# Side-chain preferences of a nanobody against a PTS EIIB type-3 domain

A lone histidine sits in a loop of the target, a PTS EIIB type-3 domain-containing protein, at a site that also takes in neighbouring strands and helices. The binder is a nanobody directed at this surface. All structures and effects on binding described here are computed rather than measured.

Target sequence: MKNILLCCAAGMSTSMLVSRMQKYAADQAIDVEINAISINELDSHLANIDCCLLGPQVKYKLAEVQQKLAPLNIPVAVIDIRDYGMMRGDKVLESALAM

Starting nanobody, numbered sequentially along the chain: EVQLVESGGGLVKPGGSLRLSCAASGFTFSNYAMAWFRQAPGKEREFVSAINKDGSTRYVDSVKGRFTISRDNAKNSLYLQMNSLRAEDTAVYYCAAEEWLRGSGGIEQYWGQGTLVTVSS

In the starting model, the binder's CDR3 meets that histidine, His45, through Glu98 and Ile107, while its Trp100 lies across the target's strands. In CDR2, the binder's Arg58 hydrogen-bonds to the backbone of the target loop, and its framework residues Phe37 and Phe47 add packing nearby. Each design is made from, and compared with, the best one so far, called the baseline.

## CDR3 and CDR2 near the target's acidic residues

Arg102Tyr against the starting baseline gives a large predicted advantage to the baseline. The binder's Arg102, in CDR3, rests against target Glu33, whereas the tyrosine variant cannot be placed reliably on the target. A flexible, positive side chain plausibly suits this acidic neighbour better than a neutral ring.

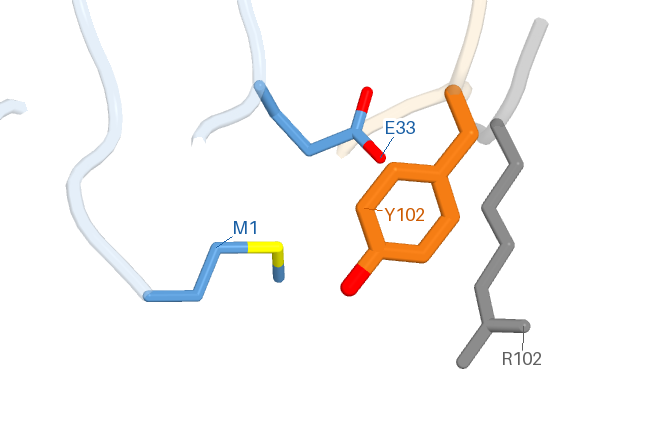
Arg102Tyr laid onto the baseline pose, with the old side chain in gray, the new one in orange and target Met1 and Glu33 in blue. Only one of the repeated predictions is pictured each time, with dashes for its possible hydrogen bonds; the text goes by what most predictions agree on, which may be fewer bonds.

If Ser56Arg is engineered into CDR2, the target is expected to find the binder a tighter partner. The serine has no lasting contact, but arginine reaches target Asp50 and forms a salt bridge. This pairing appears to outweigh the loss of hydrogen bonds from binder Asn52 to target Asn48 and from binder Glu98 to target His45. Ser56Arg is carried into the baseline.

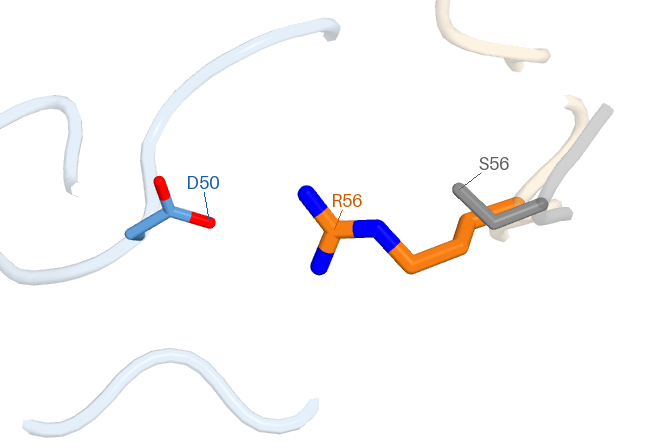
Ser56Arg with target Asp50.

## CDR3 between the histidine loop and the strands

Per the model, Ser104Ala + Ile107Tyr, both in CDR3, probably impairs recognition severely. Binder position 104 stays peripheral, grazing target Ser15 instead of Gln22. Where the isoleucine lies against target Asn35 and His45, the tyrosine meets Ile37 and His45 and hydrogen-bonds to the latter. Elsewhere, binder Arg58 gains a salt bridge to target Asp50 but leaves Leu46 and Leu72. The larger ring may shift the binder, although neither mutation is tested alone.

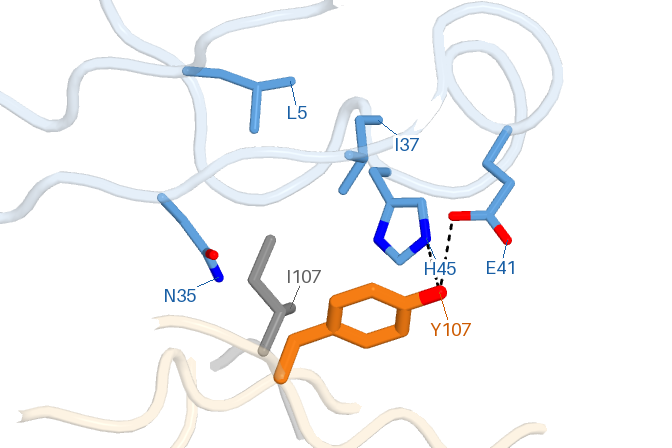
Ile107Tyr with target Leu5, Asn35, Ile37, Glu41 and His45.

Predicted affinity following Glu98Tyr, with the baseline as reference, decreases sharply. The CDR3 glutamate sits against target His45, and with tyrosine the model settles on no dependable arrangement. There may be too little room for a ring here, or the histidine may favor an acidic neighbour.

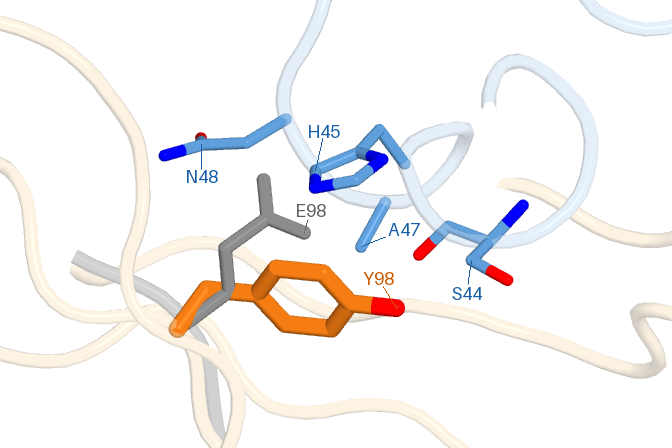
Glu98Tyr laid onto the baseline pose, with target Ser44, His45, Ala47 and Asn48.

Between Arg102Trp and the baseline, the computed advantage lies heavily with the baseline. The arginine now forms a salt bridge with target Glu33 as well as lying against it, and tryptophan abandons that residue for target Gln22. Despite some new contacts elsewhere, binder Arg58 again loses its hold on target Leu46 and Leu72. As with tyrosine, an aromatic surface seems a poor exchange for the charge.

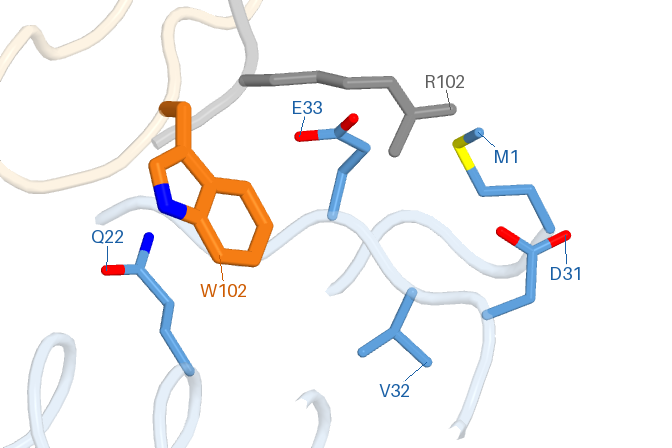
Arg102Trp with target Met1, Gln22, Asp31, Val32 and Glu33.

With Arg102Asn built in, the target is predicted to find the binder a looser partner. Asparagine still touches target Glu33 but cannot form the salt bridge, and binder Phe37 and Gln109 lose their packing against target Ser44 and His45, respectively. The penalty is smaller than for either aromatic residue, which suggests that losing the charge has a cost and that a bulky ring adds to it.

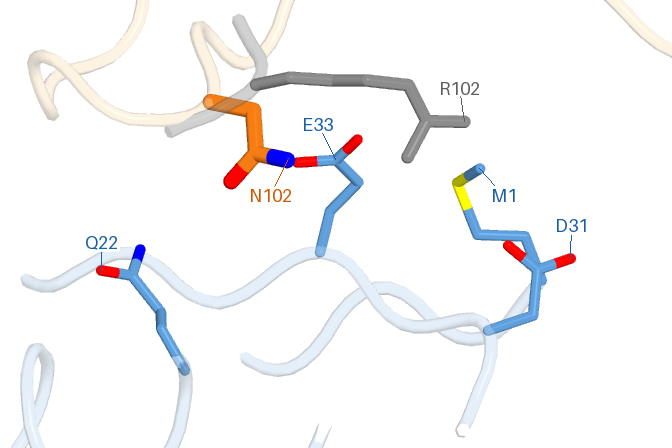
Arg102Asn with target Met1, Gln22, Asp31 and Glu33.

According to the model, Arg56His + Trp100Thr probably does great harm to recognition. The pair removes both the arginine that bridges to target Asp50 and the indole that covers target Asn3, Ile4, Leu5, Glu33, Asn35, Asn48 and Ile49. No trustworthy complex results. Threonine is too small to span that patch, but its share of the damage cannot be separated from the histidine's.

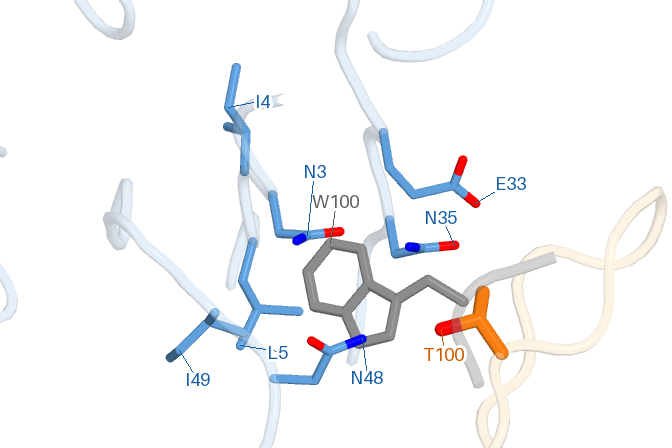
Trp100Thr with target Asn3, Ile4, Leu5, Glu33, Asn35, Asn48 and Ile49.

Modelled affinity after Glu98Leu + Gly103Tyr falls far below that of the baseline. Beforehand, these CDR3 residues lean on target His45 and skim target Gln22, respectively; afterwards, the binder's placement is uncertain. Either the loss of a polar neighbour for the histidine or the replacement of a flexible glycine with a large ring could be responsible.

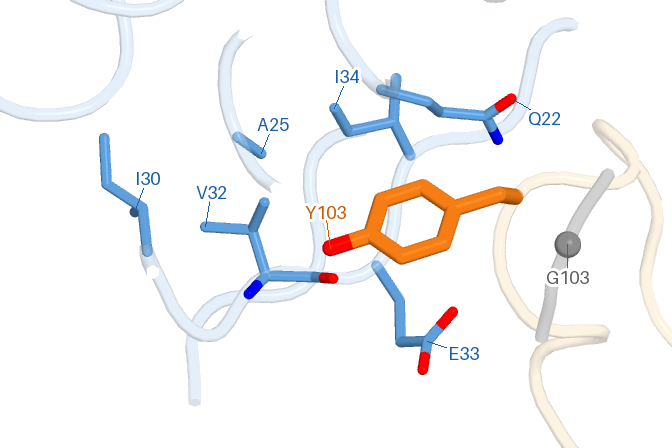
Gly103Tyr laid onto the baseline pose, with target Gln22, Ala25, Ile30, Val32, Glu33 and Ile34.

Ser104Gly against the baseline gives the predicted advantage to the variant. Like the serine, the glycine makes only glancing contact, here with target Gln22 and Glu33. The gains lie nearby: the backbone of binder Gly103 hydrogen-bonds to target Glu33, and binder Trp100 extends onto target Ile34. Glycine's conformational freedom may let CDR3 settle closer to the strand. Ser104Gly joins Ser56Arg in the baseline.

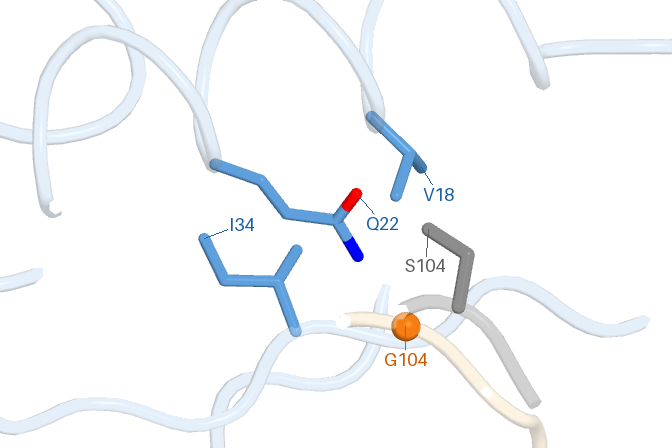
Ser104Gly with target Val18, Gln22 and Ile34.

## The CDRs around the target's loop and strand patch

If Arg58Phe + Tyr59Trp is introduced into CDR2, the expected result is a much looser partner. The arginine hydrogen-bonds to the backbone of target Leu46 and Ile49 while lying along Leu72 and Ile74. Phenylalanine, whose side chain has no donor, keeps only the Leu72 contact. The tryptophan loses even the tyrosine's faint touch on target Pro71 and Leu72. The missing hydrogen bonds are a likely cause, though this pair does not isolate them.

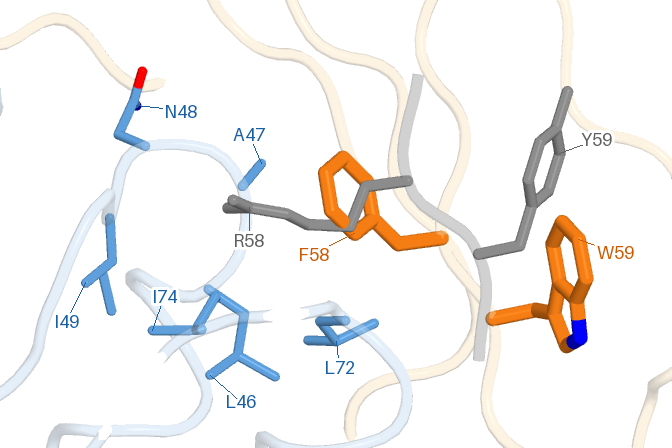
Arg58Phe + Tyr59Trp with target Leu46, Ala47, Asn48, Ile49, Leu72 and Ile74.

The model indicates that Trp100Leu probably weakens recognition drastically. The tryptophan spans target Asn3 to Leu5 and Glu33 to Asn35 and reaches Asn48, while the leucine variant finds no convincing position. Since leucine is also hydrophobic, this patch appears to need the breadth and flatness of the indole as well.

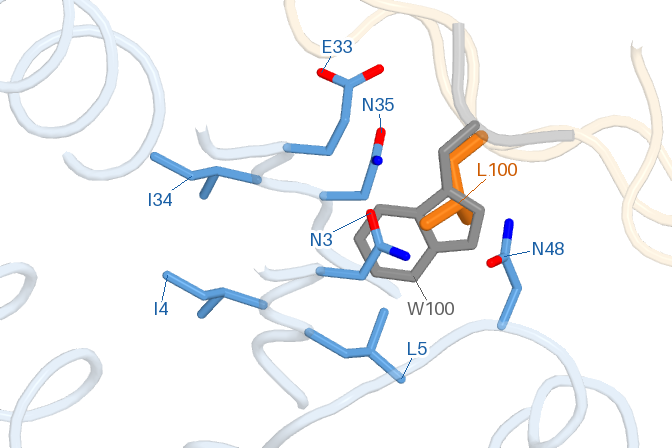
Trp100Leu with target Asn3, Ile4, Leu5, Glu33, Ile34, Asn35 and Asn48.

Relative to the baseline, computed affinity following Ala33Tyr + Tyr59Val drops steeply. In CDR1, the new tyrosine keeps alanine's contact with target Asn48 and adds a hydrogen bond to target Asn3, while the CDR2 valine remains marginal near target Leu72. Further hydrogen bonds appear elsewhere, and binder Trp100 loses target Ile34. These contacts do not explain so large a decline, and either mutation could contribute.

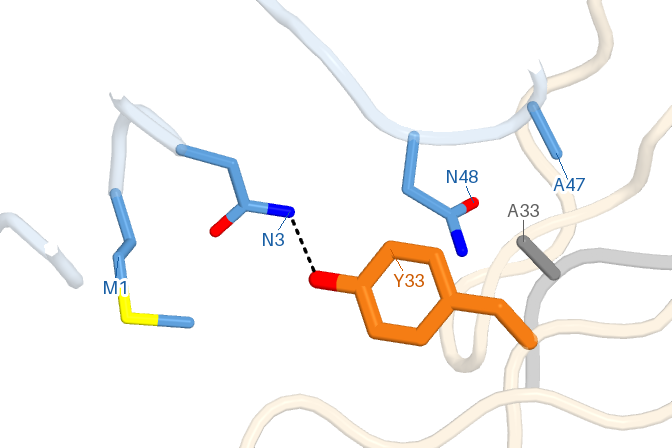
Ala33Tyr with target Met1, Asn3, Ala47 and Asn48.

Arg56Lys against the baseline is a predicted tie. In this baseline's model the arginine only brushes target Asp50, and lysine makes no persistent contact. The salt bridge thus seems to come and go, and a positive charge in the vicinity may be sufficient. The baseline keeps arginine.

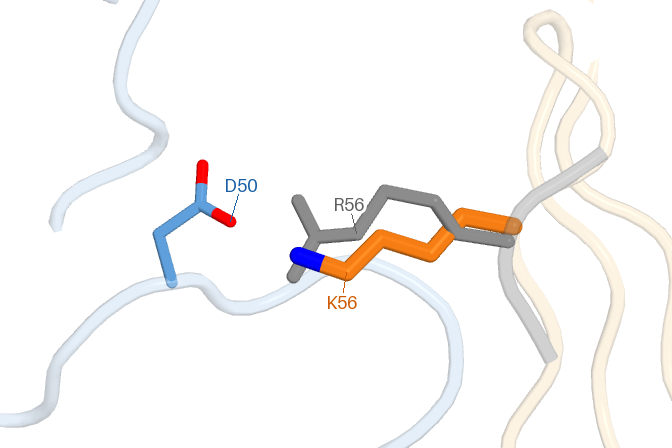
Arg56Lys with target Asp50.

## The base and tip of CDR3

If Gln109Thr is engineered into CDR3, the target should, by prediction, find the binder a looser partner. Glutamine hydrogen-bonds to the backbone of target Ser44 and rests on His45, whereas threonine hardly reaches either, presumably because it is shorter. A new backbone hydrogen bond from binder Gly105 to target Asn35 comes with the loss of the one from binder Gly103 to target Glu33.

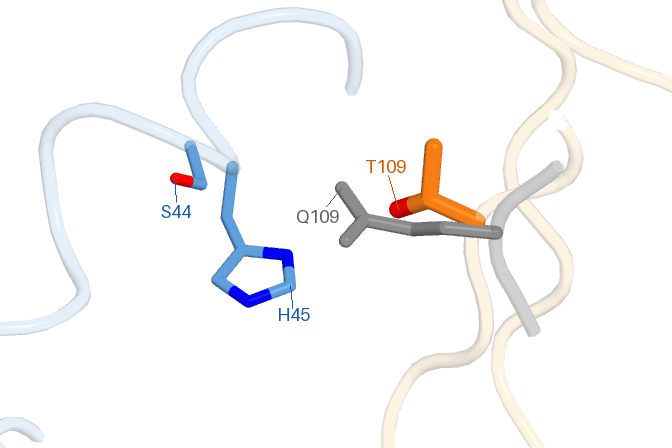
Gln109Thr with target Ser44 and His45.

Per the model, Gly104Tyr probably impairs recognition. Unlike the glycine, tyrosine engages a target helix, lying against Ser19 and Gln22 and hydrogen-bonding to Ser19. However, the backbone bond from binder Gly103 to target Glu33 disappears. That bond is also absent with serine at binder position 104, so loop shape may matter more here than side-chain contact.

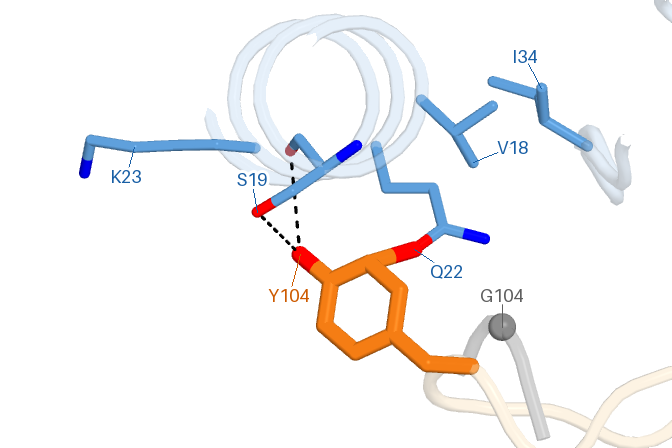
Gly104Tyr with target Val18, Ser19, Gln22, Lys23 and Ile34.

Predicted affinity following Glu99Leu + Gly105Asn, with the baseline as reference, increases. Neither residue at binder position 99 holds a contact with the target, and the asparagine only grazes target Asn35, which the glycine does not steadily reach. The contacts leave the gain unexplained; a change in CDR3 conformation or charge is possible. Both mutations enter the baseline, with neither credited alone.

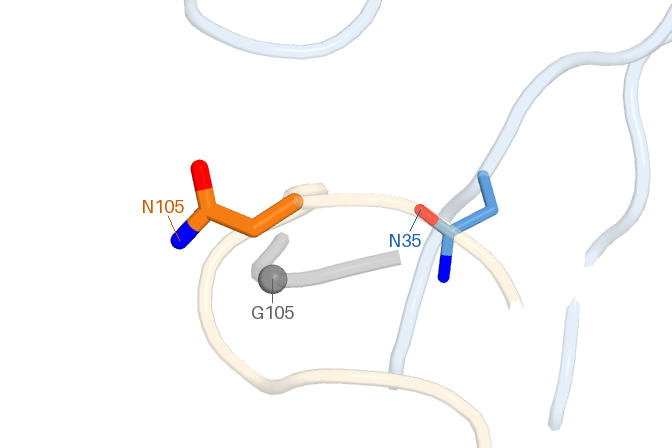
Gly105Asn with target Asn35.

## The target's loop backbone and adjoining surfaces

Arg58Val + Trp100Gln against the baseline gives a wide computed advantage to the baseline. The variant has no well-defined position on the target. Valine cannot reproduce arginine's hydrogen bonds to target Leu46 and Ile49, and glutamine lacks the ring that covers the strands. The result agrees with earlier changes at both positions, without showing which loss matters more.

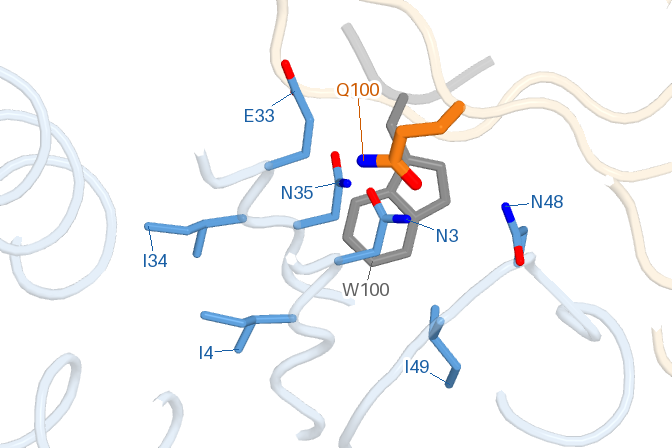
Trp100Gln with target Asn3, Ile4, Glu33, Ile34, Asn35, Asn48 and Ile49.

With Arg58Phe alone, the target is predicted to find the binder a far looser partner. The backbone hydrogen bonds to target Leu46 and Ile49 and the packing against Leu72 and Ile74 give way to a faint touch on Ala47. Binder Ala33 and Trp100 also slip from target Asn48 and Ile49, respectively. This mutation is therefore damaging without Tyr59Trp, probably because the site needs both arginine's donors and its long aliphatic stem.

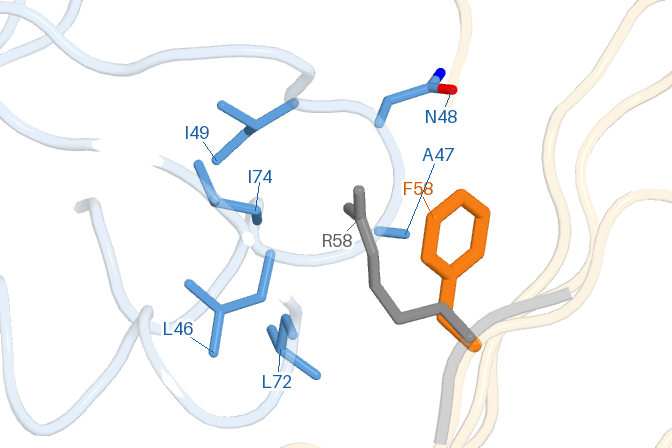
Arg58Phe with target Leu46, Ala47, Asn48, Ile49, Leu72 and Ile74.

## The interface as a whole

The best design carries Ser56Arg + Glu99Leu + Ser104Gly + Gly105Asn. Its predicted binding is far better than that of the starting nanobody, and its interface is modelled with confidence.

Final sequence: EVQLVESGGGLVKPGGSLRLSCAASGFTFSNYAMAWFRQAPGKEREFVSAINKDGRTRYVDSVKGRFTISRDNAKNSLYLQMNSLRAEDTAVYYCAAELWLRGGNGIEQYWGQGTLVTVSS

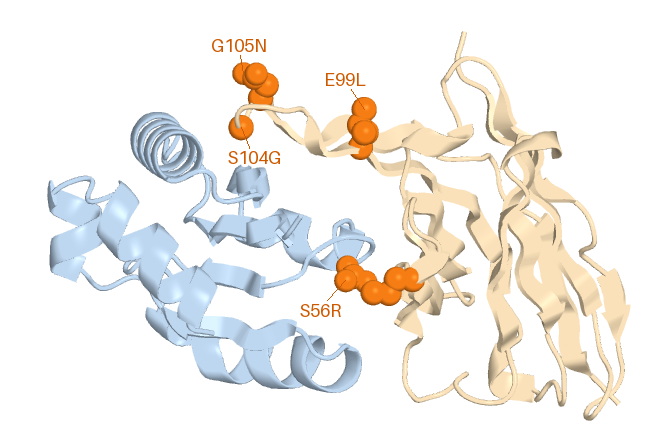
The final complex, with the target in pale blue, the binder in pale orange and the side chains that differ from the start as orange spheres.

The predictions favor a binder anchored by Trp100 and Arg58. The first supplies a broad aromatic face for the target's strands, and the second donates hydrogen bonds to the target's loop backbone while lying along its Leu72 and Ile74. Near target Ser44 and His45, the binder does better with the reach of Gln109 than with threonine, and it retains Glu98 and Ile107. Its framework residues Phe37, Phe47 and Trp111 add packing, although their importance is untested.

Positive charge is favored at binder position 56, near target Asp50, where arginine and lysine fare alike. Arginine is also preferred at binder position 102, although its contact with target Glu33 is not a steady feature of the final model. Glycine is favored at binder position 104, in a loop whose Gly103, Gly104 and Gly106 backbones end up hydrogen-bonded to target Glu33 or Asn35. The binder's Leu99 and Asn105 are supported only as a pair.

The predictions argue against shrinking the binder's Trp100, replacing its Arg58 or introducing aromatic rings at its positions 98, 102 and 104. Rings at binder positions 33, 103 and 107 are also suspect, but appear only alongside other mutations. On this surface, new side-chain contacts seem unable to compensate for disturbing the backbone hydrogen bonds already in place.